A phenylalanine on one helix of the target, a bacterial DUF5615 domain-containing protein, offers its ring to both chains of an antibody Fv.

Target sequence: MSAARLYVDEDVHSAVAAQLRRRGYDVTSAGESGNLGASDGAQLEFAAFQGRAILTFNVGDFCRLHTEYIRTGREHCGVIVSDQVPIGEVVKRCVRLLSTLTADELRGDTQFLGSWR

Starting Fv: VH: DVQLQESGPSLVKPSQTLSLTCSVTGDSIFRGAWSWIRKFPGNRLEYMGYVYDDDYTNYNPSLKSRISITRDTSKNQYYLDLNSVTTEDTATYYCANLLQNYWGQGTLVTVSA VL: DIVLTQSPATLSVTPGNSVSLSCRASQSVESALHWYQQKSHESPRLLIKASDELVSGIPSRFSGSGSGTDFTLSINSVETEDFGMYFCQQALTVPLTFGGGTKLEIK

Co-folded model of the target and the binder:
Amino acid sequence: MSAARLYVDEDVHSAVAAQLRRRGYDVTSAGESGNLGASDGAQLEFAAFQGRAILTFNVGDFCRLHTEYIRTGREHCGVIVSDQVPIGEVVKRCVRLLSTLTADELRGDTQFLGSWR
Amino acid sequence: DVQLQESGPSLVKPSQTLSLTCSVTGDSIFRGAWSWIRKFPGNRLEYMGYVYDDDYTNYNPSLKSRISITRDTSKNQYYLDLNSVTTEDTATYYCANLLQNYWGQGTLVTVSA
Amino acid sequence: DIVLTQSPATLSVTPGNSVSLSCRASQSVESALHWYQQKSHESPRLLIKASDELVSGIPSRFSGSGSGTDFTLSINSVETEDFGMYFCQQALTVPLTFGGGTKLEIK
């Protein structure tokens, strides 16, 4: 059983990734991938290739992508969606989520960060 | 069960274009990243690039002036074109979907006069 | 491009003994490092994903470790079916790159 790892989408403030890394979480970002011009679907696929759940503010697109993955029998490593809230709140909720759920528990699932207050 | 099969010439002359086809059965290429990878003599592997939804492509910069990866979703096939080949392009070429861990069997292409 | 250096180039082992294969990255790839096995006349086979995640169907004698720049593939009690080439591959950034490989052969 492995701890979950994150891929931070480009629409999430870069400080979120930095703060999570300082707390010891394994986090990469879209900026590091060399794939910044790619579609949301390509970002999800690249995150899955890294074995990472994706964190995004683009709730609608990623919930649609999740549904498409289920319909087509494809698997991702987790989709974490959030409304835009202050950076500190995003970090706090991510810490609660990551300290509670394992990578296996996130695999193929969608999480709403608002549920992790 | 998903199968990927490479096809094309086994011998290409220098300065010509190397053209390969990957035929996919058991899954649709309409979605996902469909890539080409090659293995040189001496066992060095090189990622060449992929084609994705809406024909978005990403190419290894070392090849970007010579490479084209395209697809035909009606035939469930995708293609590699590598222009202006030299003997240094002699390799075994694989089609693959790396995320889904699908690989073709590989096809050896020799570039020789 | 991120260069991956594998060592040793060749590793001779008697079946039943354990081995470790090394992969060093030219810059941090975090945990985005995969391990593949390739036997003669076969396609690469994914063994370990993201440094340490054993792929479903791969025997538990295989394990991976490391983060940043230094990674290890370990095979506990090598079996005759394990001989072949082993490659690491970084998945942090495009272009994806592979190590030069380690040949595991019978001693």
């Amino acid at each position: 059983m492995s701890a979950a790892r994150l891929y931070v989408d480009e629409d999430v403030h870069s400080a979120v990734a930095a703060q999570l890394r300082r707390r010891g979480y394994d986090v990469t970002s879209a900026g590091e991938s060399g794939n910044l011009g790619a579609s949301d679907g390509a970002q999800l696929e690249f995150a899955a290739f890294q074995g990472r759940a994706i964190l995004t503010f683009n709730v609608g697109d990623f919930c649609r992508l999740h549904t498409e993955y289920i319909r087509t029998g494809r698997e991702h490593c987790g989709v974490i969606v959030s409304d835009q809230v202050p950076i500190g709140e995003v970090v706090k909720r991510c810490v609660r989520l990551l300290s509670t759920l394992t990578a296996d528990e996130l695999r193929g699932d969608t999480q709403f960060l608002g549920s992790w207050r | 069960d998903v199968q990927l099969q490479e096809s094309g010439p086994s011998l290409v002359k220098p300065s010509q274009t190397l053209s390969l086809t990957c035929s996919v059965t058991g899954d649709s290429i309409f979605r996902g990243a469909w890539s080409w990878i090659r293995k040189f003599p001496g066992n060095r592997l090189e990622y060449m690039g992929y084609v994705y939804d809406d024909d978005y492509t990403n190419y290894n910069p070392s090849l970007k002036s010579r490479i084209s990866i395209t697809r035909d979703t009606s035939k469930n096939q995708y293609y590699l074109d590598l222009n202006s080949v030299t003997t240094e392009d002699t390799a075994t070429y694989y089609c693959a979907n790396l995320l889904q861990n699908y690989w073709g069997q590989g096809t050896l292409v020799t570039v020789s006069a | 491009d991120i260069v991956l250096t594998q060592s040793p180039a060749t590793l001779s082992v008697t079946p039943g003994n354990s081995v470790s294969l090394s992969c060093r990255a030219s810059q941090s790839v975090e945990s985005a490092l995969h391990w593949y096995q390739q036997k003669s006349h076969e396609s690469p086979r994914l063994l370990i994903k993201a440094s340490d995640e054993l792929v479903s169907g791969i025997p538990s004698r295989f394990s991976g470790s490391g983060s940043g720049t230094d990674f290890t593939l370990s095979i506990n009690s090598v079996e005759t079916e394990d001989f072949g080439m082993y490659f690491c591959q970084q998945a942090l950034t495009v272009p994806l790159t592979f190590g030069g490989g380690t040949k595991l052969e019978i001693k």

Numbering is sequential along each chain, and binder residues are marked VH or VL. The phenylalanine is target F49, flanked by E45, F46, A48 and Q50. Nearby lie the target's S33 to S39 stretch and a charged patch of R5, D26 and R52. All structures and outcomes here come from computation rather than measurement. Each variant is compared with the reference, the best design so far.

True or false: L to Y at VH position 99, with T to V at VL position 93, strengthens binding?

Result: False; predicted binding gets weaker. In CDR-H3, the tyrosine keeps target E45 and F49 but trades A48 for F46. In CDR-L3, valine lacks the hydroxyl that bonds to the backbone of target E32 and S33. Either substitution could be responsible.

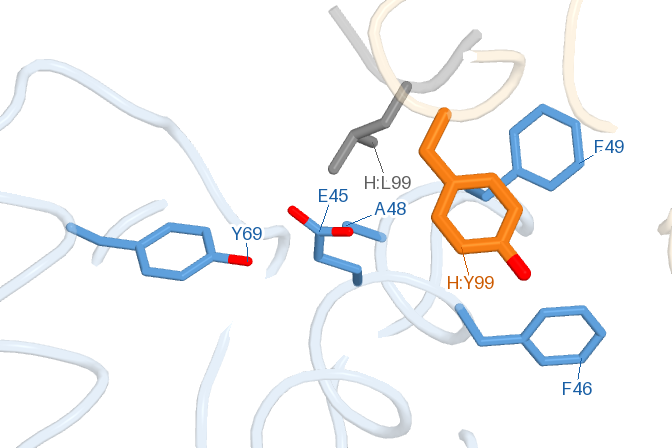
L to Y at VH position 99 beside target E45, F46, A48 and F49, with the old side chain gray, the new one orange and target residues blue. Here and below, any dashes link polar atoms that lie close in one sampled model; a bond that most other predictions lack is treated as absent in the text.

Which binds more strongly, the reference or a variant with L to R at VH position 99 and D to S at VL position 52?

Result: The reference, by a wide predicted margin. The variant gives up a leucine against target E45, A48 and F49, and a CDR-L2 salt bridge to target R5. It cannot be placed reliably on the target, so there are no new contacts to interpret.

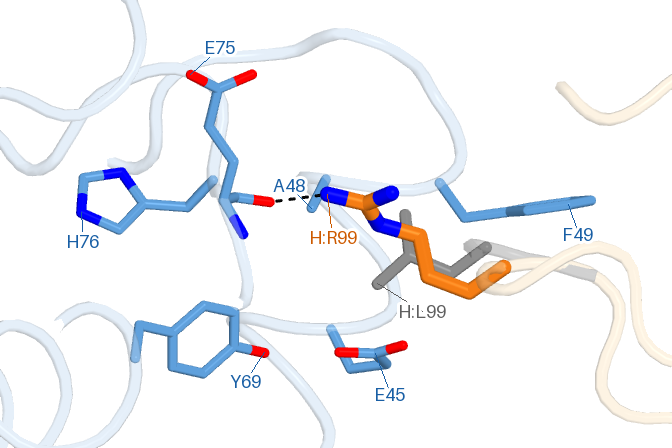
L to R at VH position 99, with target E45, A48 and F49.

Is a variant with L to Q at VL position 92 and V to L at VL position 94 expected to keep, gain or lose binding?

Result: It is likely to gain, and becomes the reference. VL Q92 gives up leucine's contact with target T28, but keeps the backbone bond to Q50 and adds hydrogen bonds to S33 and R52. VL L94 retains the S33 backbone bond and F46 contact, reaching N35 instead of G34. The pairing plausibly suits a surface that is polar on one side and aromatic on the other.

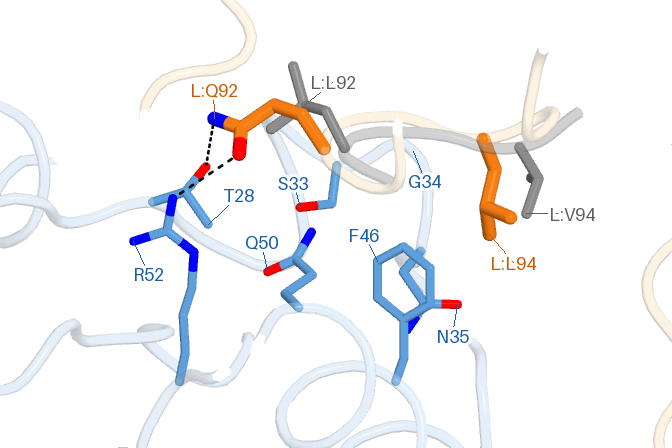
L to Q at VL position 92 and V to L at VL position 94, with target T28, S33, N35, F46, Q50 and R52.

True or false: three VL substitutions, E to N at position 30, D to S at position 52 and A to I at position 91, strengthen binding?

Result: False; predicted binding is essentially unchanged. In CDR-L1, asparagine replaces a repulsion from target D26 with a hydrogen bond, while serine forfeits the R5 salt bridge. These effects may cancel. Isoleucine keeps alanine's contacts with target F49 and Q50.

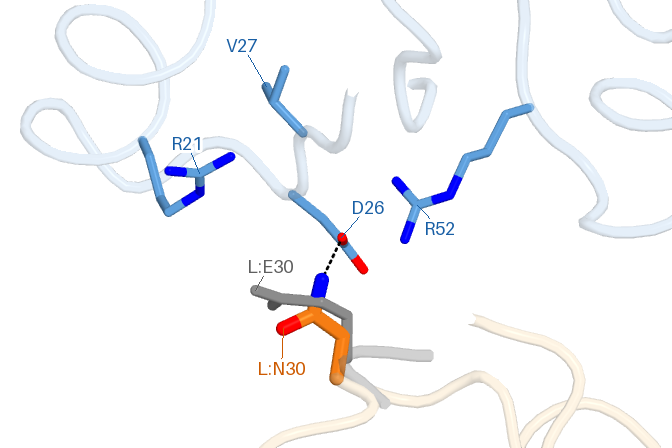
E to N at VL position 30, with target D26 and R52.

How does a variant with A to S at VL position 50 and A to P at VL position 91 rank against the reference?

Result: They look equivalent in the prediction. Both positions hydrogen-bond through their backbones, to target R5 and Q50 respectively, which may explain the tolerance. Proline also stays against F49.

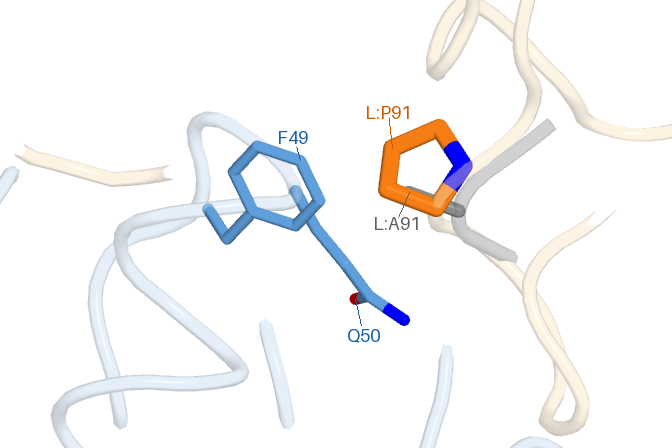
A to P at VL position 91, with target F49 and Q50.

What should we expect of binding after L to F at VH position 98 and E to T at VL position 30?

Result: A predicted gain, and both substitutions carry forward. Where leucine touches only target F49, the broader ring spans E45, F46 and F49. Threonine removes the negative charge beside target D26 and hydrogen-bonds to R52. Better packing and less repulsion could both contribute.

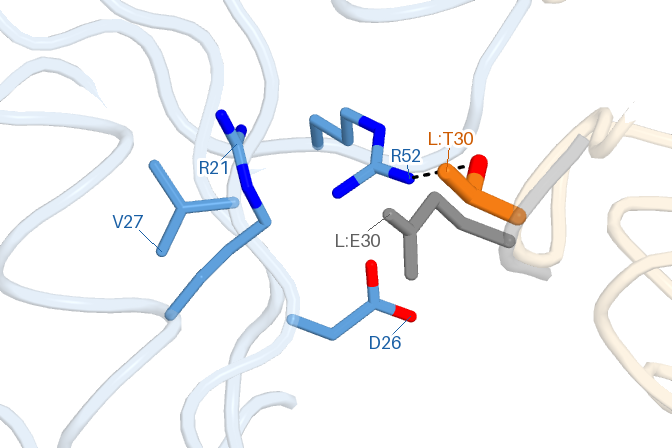
E to T at VL position 30, with target D26 and R52.

True or false: F to V at VH position 98, with T to E at VL position 30, strengthens binding?

Result: False; modelled binding weakens. Valine reaches only target F49, and glutamate loses the R52 bond and again crowds D26 with like charge. This supports the previous reading without separating the two positions.

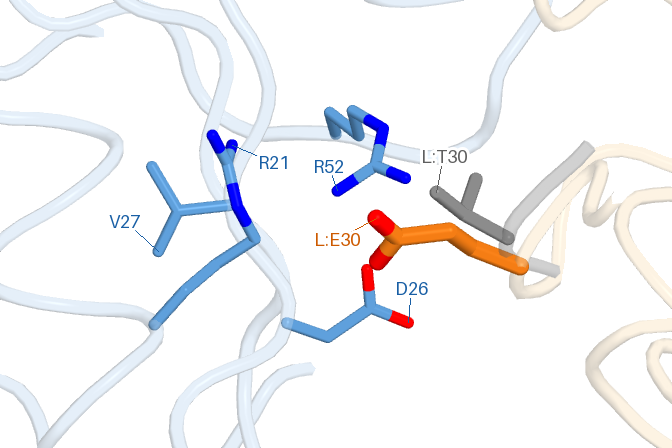
T to E at VL position 30, with target D26 and R52.

Which ranks higher, the reference or a VH variant with F to T at position 30, A to G at position 33 and L to H at position 99?

Result: The variant is predicted to be stronger and becomes the reference. In CDR-H1, position 30 makes no lasting contact either way, and glycine preserves the backbone bond to target E45. Leucine 99 by now touches only target F49, whereas histidine lies against E45, A48 and F49 and hydrogen-bonds to E45. A compact polar ring may suit this spot better than the longer tyrosine or arginine, though none is tested alone.

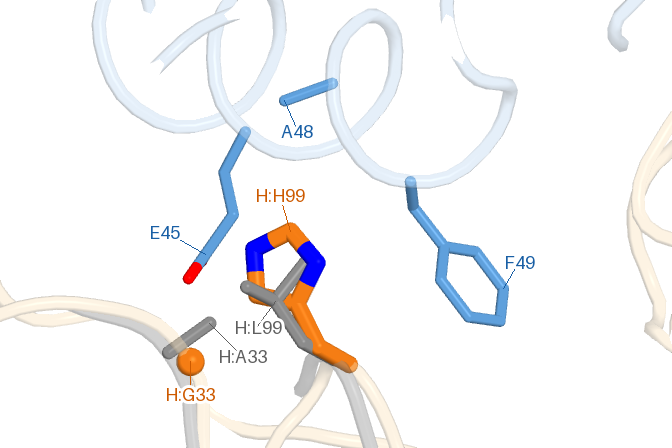
L to H at VH position 99 and A to G at VH position 33, with target E45, A48 and F49.

Is binding kept, gained or lost with Y to N at VH position 50, K to N at VL position 49 and A to R at VL position 91?

Result: A large loss is predicted. VH position 50 loses a glancing contact with target N35, and VL framework position 49 lets go of A48 and F49. Nearby, VH Y52 loses target G41. Arginine retains alanine's contacts, but its charge may sit poorly against F49, where nonpolar isoleucine and proline are tolerated.

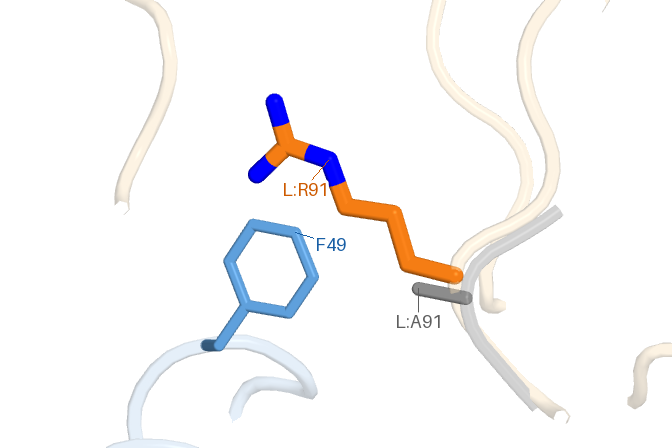
A to R at VL position 91, with target F49.

True or false: A to R at VL position 32, with L to A at VL position 96, strengthens binding?

Result: False; predicted binding falls sharply. The arginine adds a bond to the backbone of target Q50 but brings positive charge close to R5 and R52. Alanine no longer reaches F49. VL S31 also loses R5 and D26, so repulsion, crowding and lost packing are all plausible causes.

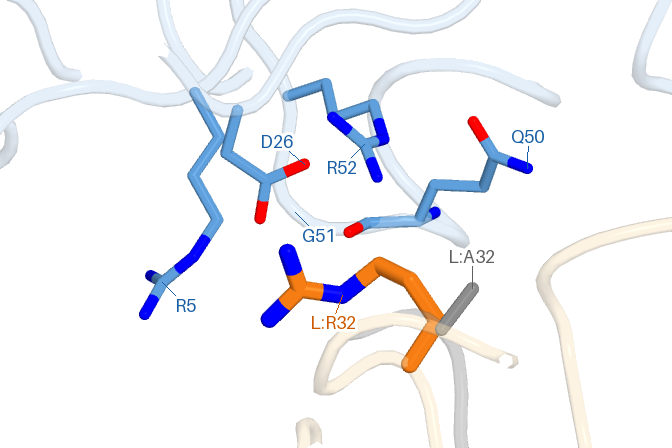
A to R at VL position 32, with target R5, D26, Q50 and R52.

Which binds more strongly, the reference or a variant with D to M at VH position 54, Y to W at VH position 56 and A to H at VL position 32?

Result: The reference is predicted to be far stronger. In CDR-H2, methionine loses the hydrogen bond to target S39, while tryptophan extends from A38 to A42. Histidine bonds to the Q50 backbone, yet VL S31 again loses R5 and D26, and VL T30 loses R52. Bulk at VL position 32 may displace its neighbours.

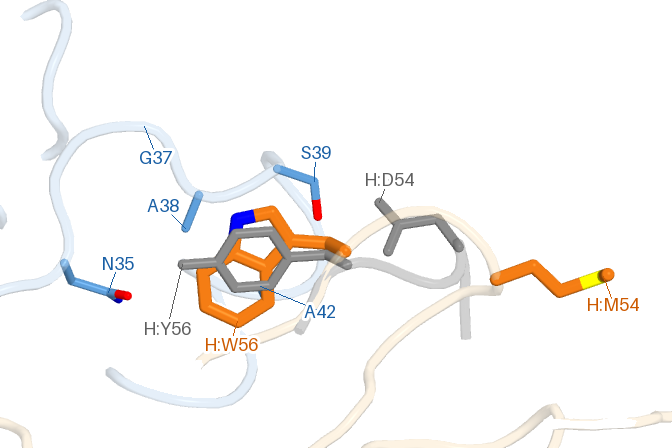
Y to W at VH position 56 and D to M at VH position 54, with target A38, S39 and A42.

What happens to binding with D to L at VH position 54 and K to Y at VL position 49?

Result: It is likely to be kept. Leucine drops the bond to target S39, and tyrosine exchanges lysine's contacts with A48 and F49 for G51. Those contacts appear dispensable, so their loss is an unlikely sole cause of the earlier declines.

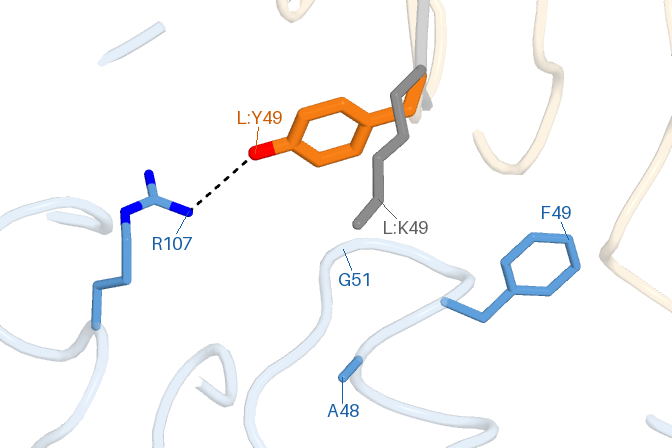
K to Y at VL position 49, with target A48, F49 and G51.

True or false: G to N at VH position 33, with L to I at VL position 96, strengthens binding?

Result: False; computed binding is weaker. Asparagine touches target E45 but loses the backbone bond that both alanine and glycine make, suggesting little room here. Isoleucine still meets F49, though its different shape could also matter.

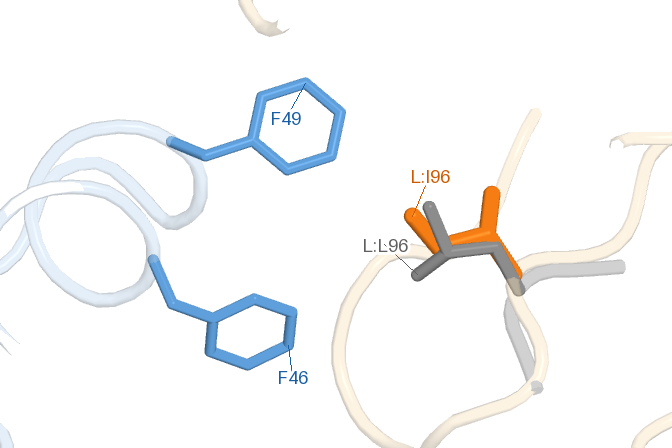
L to I at VL position 96, with target F46 and F49.

How does the reference compare with a variant carrying Y to N at VH position 56, Q to E at VL position 92 and T to K at VL position 93?

Result: The reference binds much more strongly in the prediction. Asparagine only grazes the target loop around A38, where tyrosine rests. Glutamate swaps a hydrogen bond to target T28 for a salt bridge to R52, and lysine loses the E32 backbone bond. VL A50 and D52 also release target R5. The new salt bridge evidently does not compensate.

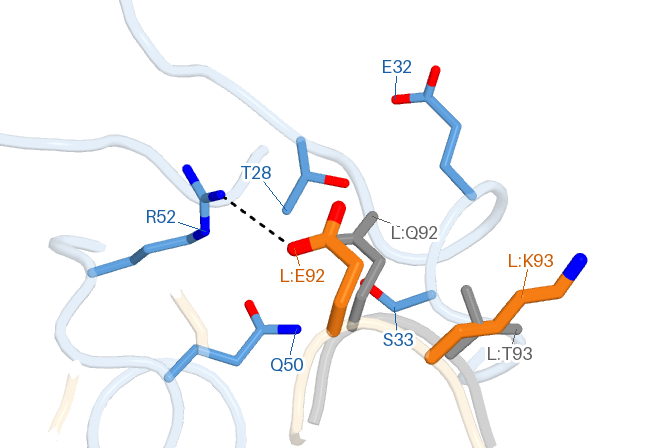
Q to E at VL position 92 and T to K at VL position 93, with target T28, E32, S33, Q50 and R52.

Should binding hold, rise or fall with Y to M at VH position 50, A to T at VL position 91 and L to N at VL position 94?

Result: It is expected to fall steeply. Threonine keeps alanine's contacts, but asparagine loses the target S33 backbone bond and the F46 contact, probably a costly change. Methionine makes no lasting contact, and VH Y52 again loses target G41, hinting that VH Y50 supports its loop.

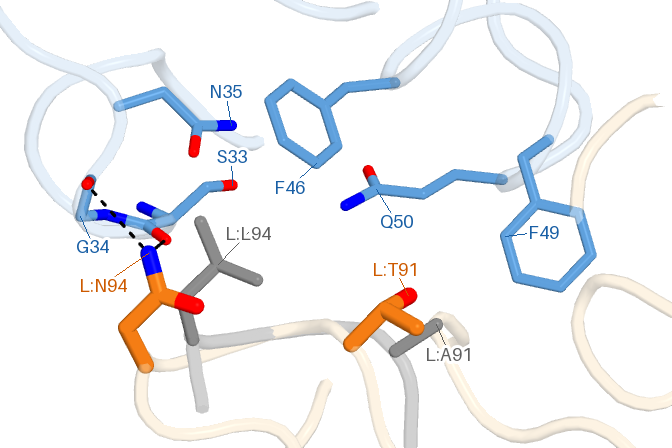
L to N at VL position 94 and A to T at VL position 91, with target S33, N35, F46, F49 and Q50.

The best design overall carries VH T30, G33, F98 and H99 with VL T30, Q92 and L94. It has a confidently modelled interface and is predicted to bind far better than the start.

Final Fv: VH: DVQLQESGPSLVKPSQTLSLTCSVTGDSITRGGWSWIRKFPGNRLEYMGYVYDDDYTNYNPSLKSRISITRDTSKNQYYLDLNSVTTEDTATYYCANFHQNYWGQGTLVTVSA VL: DIVLTQSPATLSVTPGNSVSLSCRASQSVTSALHWYQQKSHESPRLLIKASDELVSGIPSRFSGSGSGTDFTLSINSVETEDFGMYFCQQAQTLPLTFGGGTKLEIK

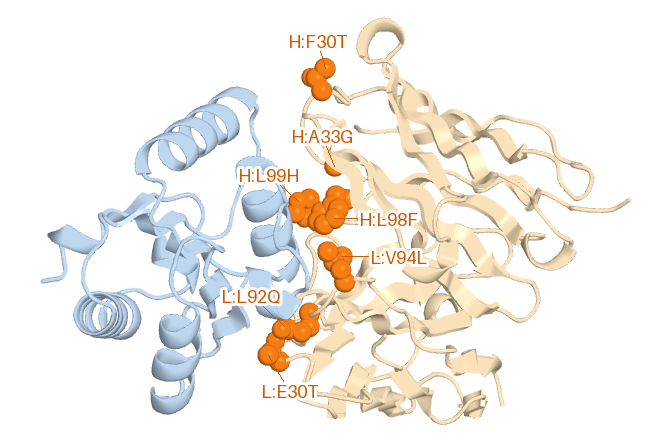
The final complex, with the target pale blue, the binder pale orange and side chains that differ from the start as orange spheres.

The predictions favor surrounding target F49 and F46 with rings and nonpolar side chains: phenylalanine at VH 98, leucines at VL 94 and 96, and a nonpolar residue at VL 91. Target E45 is best met by histidine at VH 99 and a tiny residue at VH 33 that preserves the backbone bond. Along the polar edge, they favor neutral hydrogen-bonding side chains at VL 30, 92 and 93, with VL D52 and E53 facing target R5. The tyrosines at VH 50, 52 and 56 appear worth keeping, while VH 54 and VL 49 and 50 tolerate some change.

Because the substitutions come in groups, the cautions are inferences. The predictions disfavor an acid at VL 30 beside target D26, bulk at VL 32, arginine against F49, and side chains too short or polar to hold the target's phenylalanines.